The target was the S subunit of a bacterial restriction endonuclease, possibly a single domain of it: MKFKEYLLKDIATITMGQSPKSQFYNEDGKGIEFLQGVRTFGEDFPYFDTYTTKYNRLAHKNSILFSVRAPVGRVNWATKNIAIGRGVASISVKDMVYDRYVYYFFKKMGSFYDKKGECKIFCVNF

The starting binder was a nanobody: QVQLVESGGGLVQAGGSLRLSCAASGFTVRDNTMWWYRQAPGKEREWVAAIGYGGGETWYADSVKGRFTISRDNAKNTVYLQMNSLKPEDTAVYYCNVDIDYSPYEQEDYWGQGTQVTVSA

Computed backbone of the complex, before any changes:
């Protein structure tokens, strides 16, 4: 087998978070769940205590949530459509067959990206 | 450079209609949630309507639901606010607004100069 280096942008759509306007935040379950950053990430799945009725950016269900602020590189699965704030990016793998590979790659390599701002994924030659 | 230029305001009698336009440059309206606000004299700026990025959802303030419609034309990079059944209390300067991400650490908030809407009794 032969390794082939890809930039993340070549195999996934990356959506950088953008916090909703603060006038639409609530803790009353109105609208959709909102992740401001890594605070409510779990081991693999987030919990939610904040909601928003309007949003600037959305992570789609089954995408990978990636922390882009300290601590950089934590990942969780988006269990639903989630409004994402400035501390979170969403990674939607273009071929869902590889979504688990990409997730566990980042889970093992998370701290590496704190200094680079860019990810590389090694793929075996098909 | 990000720019937003509103147009289409004017004087109209109560019950009338106007269509506001927000021509955008320096970014793509398809990829961003676009917002309309208004500010009446002596009052705080208030949210009116929004259209979510992509094929996104539309949202309206209660005071304008059923009368105003937000839309966009991605080919013209332009957002519209169709205002029907106008009332004197709709008199305000109307502003187009967008938040733009430059990096995980840098987000900027942009406003147009506004367009005056005046609704006479």
């Amino acid at each position: 087998m032969k390794f082939k280096e890809y930039l993340l942008k070549d195999i996934a759509t990356i959506t950088m978070g953008q916090s909703p306007k603060s006038q639409f935040y609530n803790e009353d379950g109105k609208g959709i769940e909102f992740l401001q950053g890594v605070r409510t990430f779990g081991e693999d799945f987030p919990y939610f205590d904040t909601y928003t009725t309007k949003y600037n950016r959305l992570a789609h269900k089954n995408s990978i949530l990636f922390s882009v602020r300290a601590p950089v590189g934590r990942v969780n699965w988006a269990t639903k459509n989630i409004a994402i704030g400035r501390g979170v990016a969403s990674i939607s793998v273009k071929d869902m067959v590889y979504d688990r590979y990409v997730y566990y790659f980042f889970k093992k390599m998370g701290s590496f990206y704190d200094k680079k701002g860019e990810c590389k994924i090694f793929c075996v030659n098909f | 450079q990000v720019q937003l230029v509103e147009s289409g305001g004017g004087l109209v009698q109560a019950g009338g209609s106007l269509r506001l336009s927000c021509a955008a440059s320096g970014f793509t309206v398809r990829d961003n949630t676009m917002w309309w606000y208004r500010q009446a004299p002596g009052k705080e700026r208030e949210w009116v309507a929004a259209i979510g990025y992509g094929g996104g959802e539309t949202w309206y303030a209660d005071s304008v639901k059923g009368r105003f419609t937000i839309s966009r034309d991605n080919a013209k990079n332009t957002v519209y606010l169709q205002m029907n059944s106008l009332k004197p209390e709709d008199t305000a300067v109307y502003y187009c607004n967008v938040d733009i991400d430059y990096s995980p650490y840098e987000q900027e908030d942009y406003w147009g100069q506004g367009t005056q809407v005046t609704v006479s009794a």

The site centered on the target's Thr15 to Phe24 and Lys54 to Leu58 stretches, together with Val68, Arg69 and Arg86, a surface mixing basic, amide and aromatic side chains. Numbering runs sequentially along each chain, with no antibody scheme. All structures were predicted, and effects on binding were computed from them rather than measured. Each round modified the best design so far, called the reference.

## Round 1: D101H

D101H, in CDR3, was predicted to weaken binding greatly. Asp101 had rested against the target's Gln18, but with histidine the nanobody could not be placed reliably. The ring may have been too bulky for this spot.

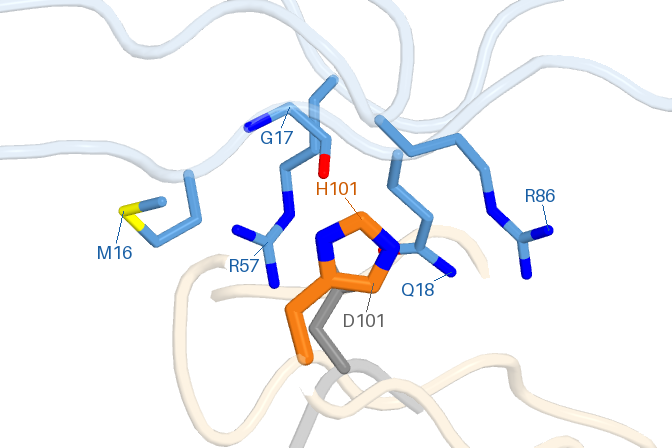
D101H near target Gly17 and Gln18, with the old side chain gray, the new one orange and target residues blue. Throughout, dashed lines are the polar contacts of just the one model drawn; only those that persist from model to model count as bonds in the text.

## Round 2: Y105F

Y105F gave a much poorer predicted binder than the starting design. Tyr105 of CDR3 had lain against the target's Arg69, and the variant had no convincing binding mode. Phenylalanine lacks only the hydroxyl, which had shown no hydrogen bond to the target, so the contacts did not explain the loss.

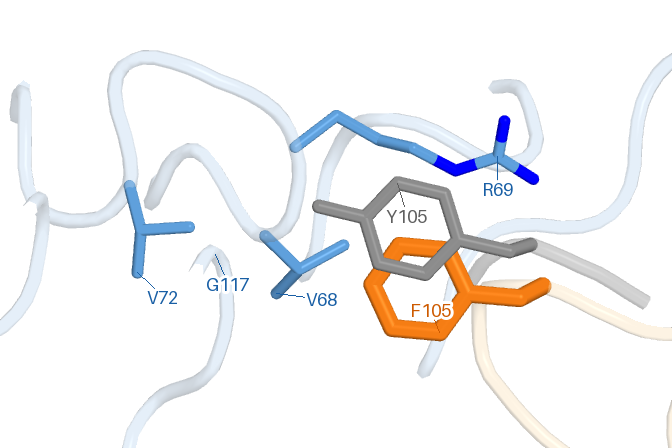
Y105F with target Val68, Arg69 and Val72.

## Round 3: W35L

With W35L, in CDR1, predicted affinity was far lower. Trp35 had pressed against the target's Lys21, Phe24 and Lys54 while hydrogen bonding to Asn56. Leucine offers neither a broad face nor an indole NH, which probably explains why the model of the complex became uncertain.

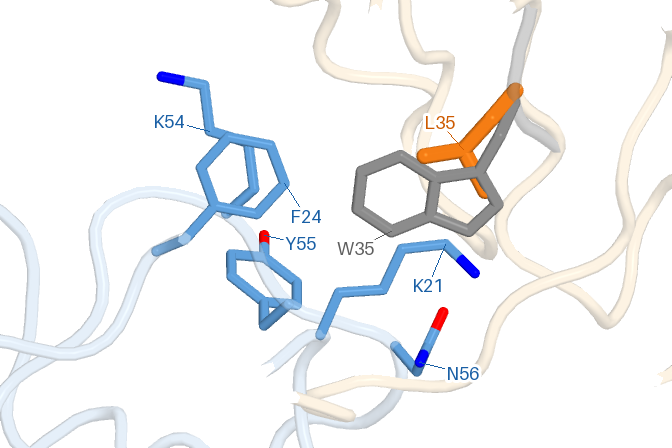
W35L laid onto the reference pose, among target Lys21, Phe24, Lys54 and Asn56.

## Round 4: Y105L

Y105L was expected to reduce affinity. It removed the ring that met the target's Arg69, and no dependable pose emerged. An aromatic face suits a guanidinium group, but that could not be the whole explanation, since phenylalanine had fared worse still.

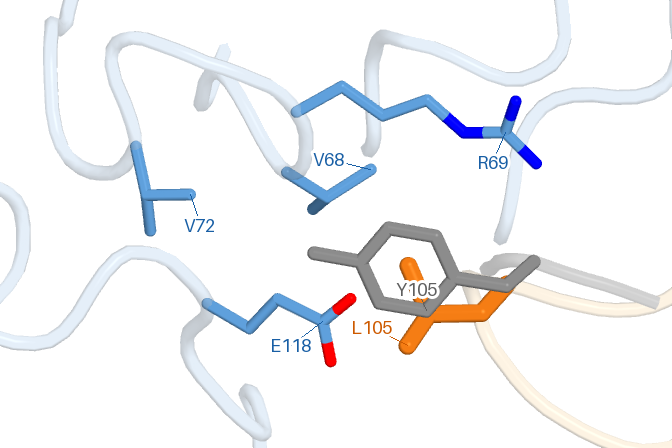
Y105L beside target Val68, Arg69 and Val72.

## Round 5: P104W

Predicted binding was weaker with P104W, so the starting design remained the reference. Pro104 of CDR3 had touched the target's Val68; tryptophan kept that contact and also reached Met16, Tyr113 and Asp114. However, the binder's Tyr105 left the target's Arg69, suggesting that accommodating the indole disturbed the loop.

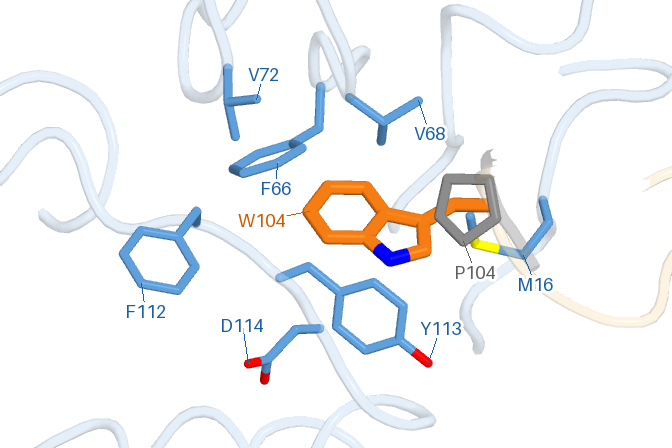
P104W among target Met16, Val68, Tyr113 and Asp114.

## Round 6: D101N

D101N was predicted to strengthen binding and became the reference. Asn101 stayed against the target's Gln18 and added a hydrogen bond to the Gly17 backbone. The binder's Gln107 exchanged its hydrogen bond to the target's Arg86 for one to the backbone of Ser19, against which it also settled. Asparagine supplies a donor while keeping aspartate's size, perhaps the combination that histidine lacked.

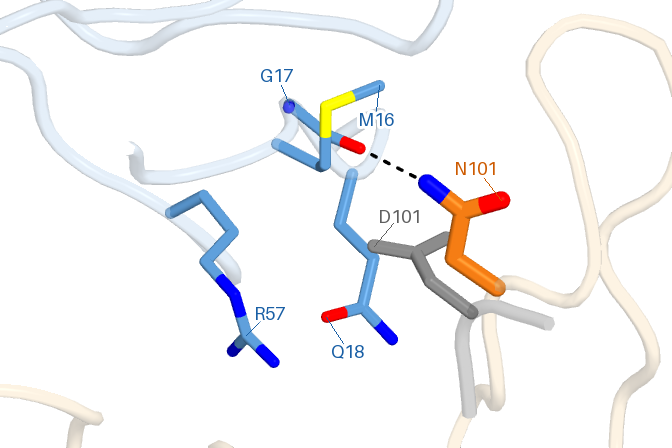
D101N beside target Met16, Gly17 and Gln18.

## Round 7: I100V

I100V left predicted affinity essentially unchanged and was not kept. Isoleucine and valine at this CDR3 position both merely grazed the target's Gln18, so the missing carbon apparently contributed little.

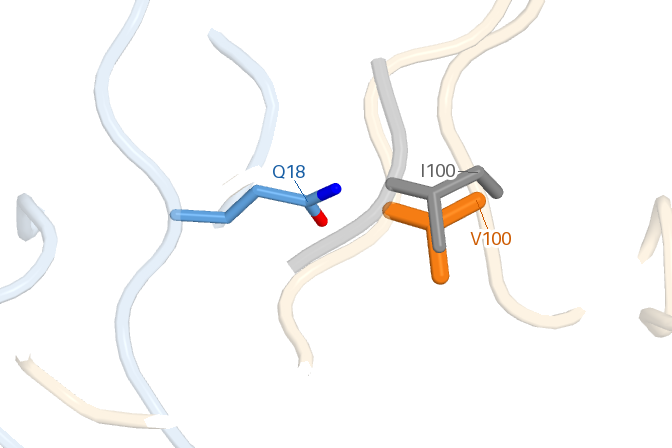
I100V next to target Gln18.

## Round 8: W59Y/P104K/Q107S

W59Y/P104K/Q107S made a far poorer predicted binder. In the reference, Trp59 of CDR2 covered the target's Lys54 and Tyr55, Pro104 met Val68 and Arg69, and Gln107 engaged Gln18 and Ser19. The variant could not be docked with confidence. A smaller ring, a positive charge near Arg69 or serine's short reach could each have contributed.

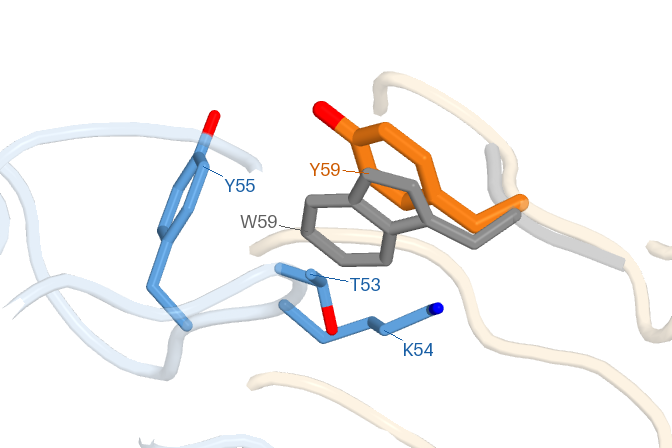
W59Y superimposed on the reference pose, with target Thr53, Lys54 and Tyr55.

## Round 9: G52V

With G52V, in CDR2, predicted affinity was higher, and the substitution joined D101N in the reference. Glycine had made no persistent contact, whereas valine leaned on the target's Tyr55. The binder's Thr33 lost its hydrogen bond to that tyrosine's backbone, but filling the space beside an aromatic residue with a small hydrophobic group seemed to outweigh this.

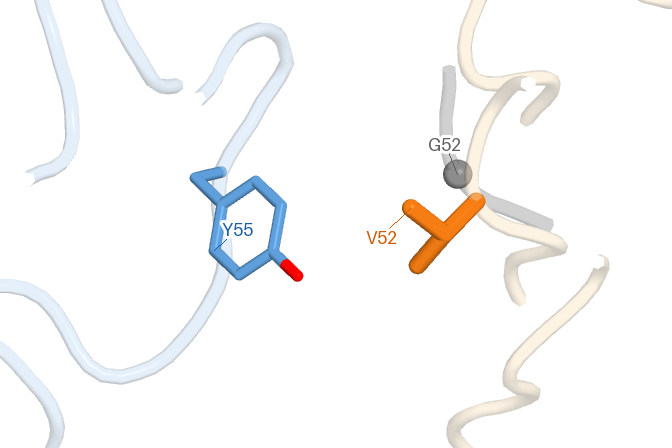
G52V beside target Tyr55.

## Round 10: T33I/W59F/P104L

T33I/W59F/P104L was expected to reduce affinity sharply. Thr33 of CDR1 had hydrogen bonded to the backbone of the target's Asn56, something an isoleucine side chain cannot do. The other substitutions shrank the ring over the target's Lys54 and Tyr55 and removed proline's restraint on CDR3. With simultaneous changes and no trustworthy pose, the cause stayed unresolved.

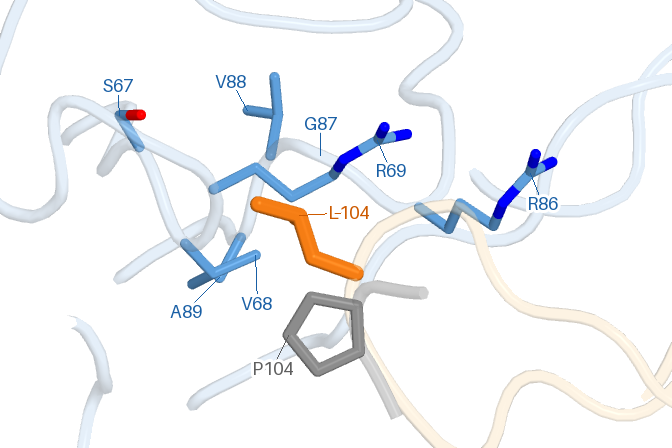
P104L laid onto the reference pose, near target Val68, Arg69 and Arg86.

## Round 11: D109E

Predicted binding was much weaker with D109E. Asp109 of CDR3 had paired with the target's Lys21 in the starting design but had no stable contact in the current reference. The longer glutamate formed that salt bridge, and the nanobody shifted on the target. The shift may have cost more than the ion pair returned.

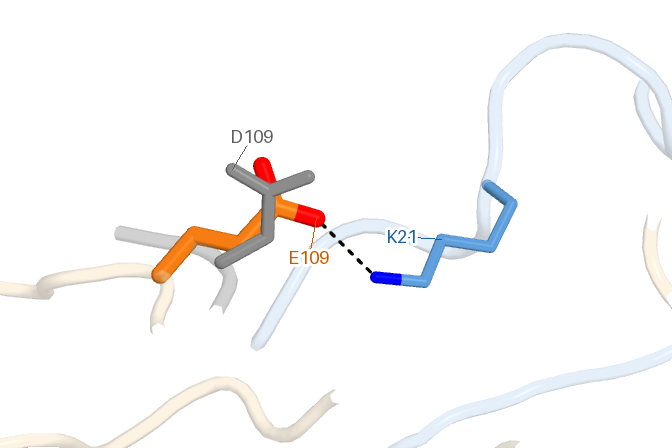
D109E with target Lys21.

## Round 12: N97Q/D99T/P104Y

N97Q/D99T/P104Y, all in CDR3, was predicted to weaken binding severely. Asn97 had hydrogen bonded to the target's Lys21, while Asp99 formed a salt bridge with that lysine and hydrogen bonds to Asn56 and Gln18. The variant's placement was uncertain. Disruption of this polar network was a plausible cause, though the bulky Tyr104 could also have been responsible.

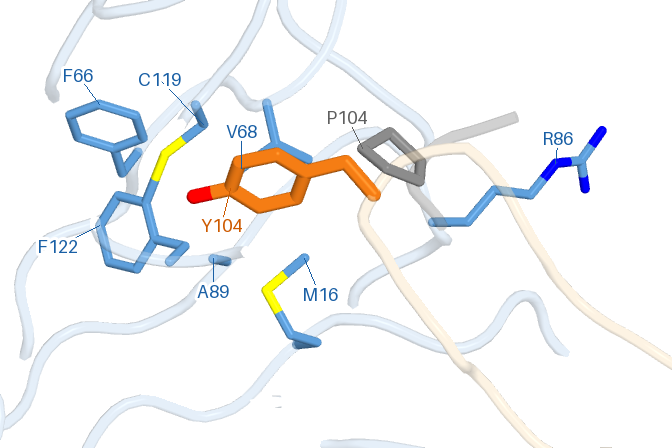
P104Y overlaid on the reference pose, among target Met16, Phe66, Val68 and Arg86.

## Round 13: Y53M/Y105L/E106G

Predicted affinity was far lower for Y53M/Y105L/E106G. Tyr53 of CDR2 had lain along the target's Asn56 to Leu58, hydrogen bonding to the Leu58 backbone; Tyr105 met Arg69, and Glu106 only brushed Arg86. No reliable complex emerged. Losing the rings or loosening CDR3 with glycine might have mattered, but the effects could not be separated.

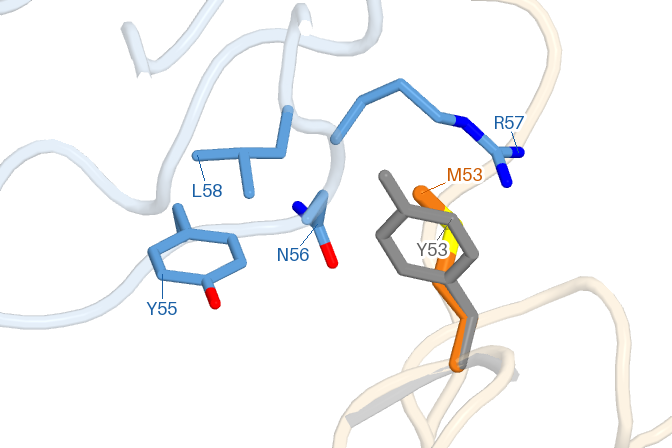
Y53M laid onto the reference pose, alongside target Tyr55, Asn56, Arg57 and Leu58.

## Round 14: D99G

D99G produced a much poorer predicted binder. Glycine removed the carboxylate linking the target's Lys21 and Asn56, and the model no longer found a clear pose. A backbone hydrogen bond like the one to Gln18 remained chemically possible, so the result pointed to the side chain, although added loop flexibility may have contributed.

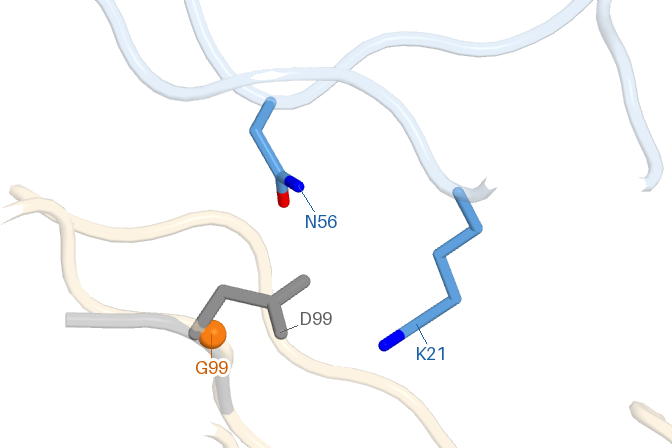
D99G superimposed on the reference pose, with target Lys21 and Asn56.

## Round 15: Y102T/Y105F/D109E

Y102T/Y105F/D109E was expected to enhance affinity and became the reference. CDR3 position 102 made no lasting contact before or after, Phe105 kept the contact with the target's Arg69, and Glu109 formed a salt bridge with Lys21. Elsewhere in the binder, Tyr53 reached the target's Thr15, Asn101 gained a hydrogen bond to Gln18, and Gln107 met Arg86. Meanwhile, framework Tyr37 stopped resting on the target's Lys21, and Pro104 left Val68 and Arg69.

Y105F and D109E had each greatly lowered predicted affinity alone, the former in an earlier background. Together with Y102T they may have let CDR3 settle differently, but Y102T was never tested alone, so no single substitution could be credited.

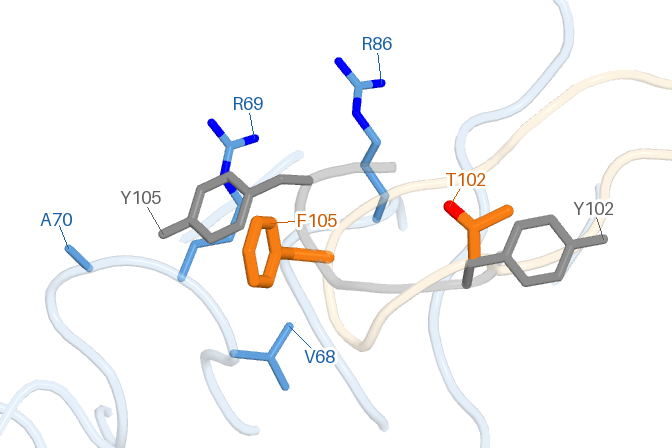
Y105F and Y102T with target Val68, Arg69, Ala70 and Arg86.

## The final design and what the target wants

The best design overall carried G52V/D101N/Y102T/Y105F/D109E and was a far better predicted binder than the start, with a confidently modelled interface.

Its sequence was: QVQLVESGGGLVQAGGSLRLSCAASGFTVRDNTMWWYRQAPGKEREWVAAIVYGGGETWYADSVKGRFTISRDNAKNTVYLQMNSLKPEDTAVYYCNVDINTSPFEQEEYWGQGTQVTVSA

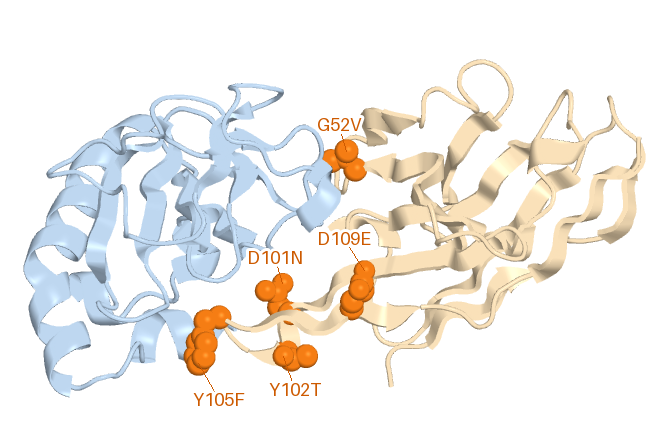
The whole final complex, with the target pale blue, the binder pale orange and side chains that differ from the start as orange spheres.

The predictions favored a binder organized around the target's Lys21 and Asn56. Tryptophan at binder position 35 and aspartate at 99 engaged both, and single substitutions at either were very costly. Asn97 and Thr33 added hydrogen bonds, while the aromatic Trp47, Tyr53 and Trp59 covered the target's Phe24 and the stretch from Lys54 to Leu58, though none of these binder residues was tested individually.

Around that core, the models preferred modest changes: a small hydrophobic valine at 52 against the target's Tyr55, and a compact amide at 101 for Gly17 and Gln18. An aromatic ring at 105 faced the target's Arg69 and an acid at 109 faced Lys21, but phenylalanine and glutamate there were favored only in combination, alongside Thr102.

The predictions argued against trimming Trp35 or Asp99, and against histidine at 101, tryptophan at 104 or leucine at 105. Every variant that replaced Pro104 fared worse, although most carried other changes. An added contact or salt bridge was not enough by itself, and seemed to help only when the rest of the interface could accommodate it.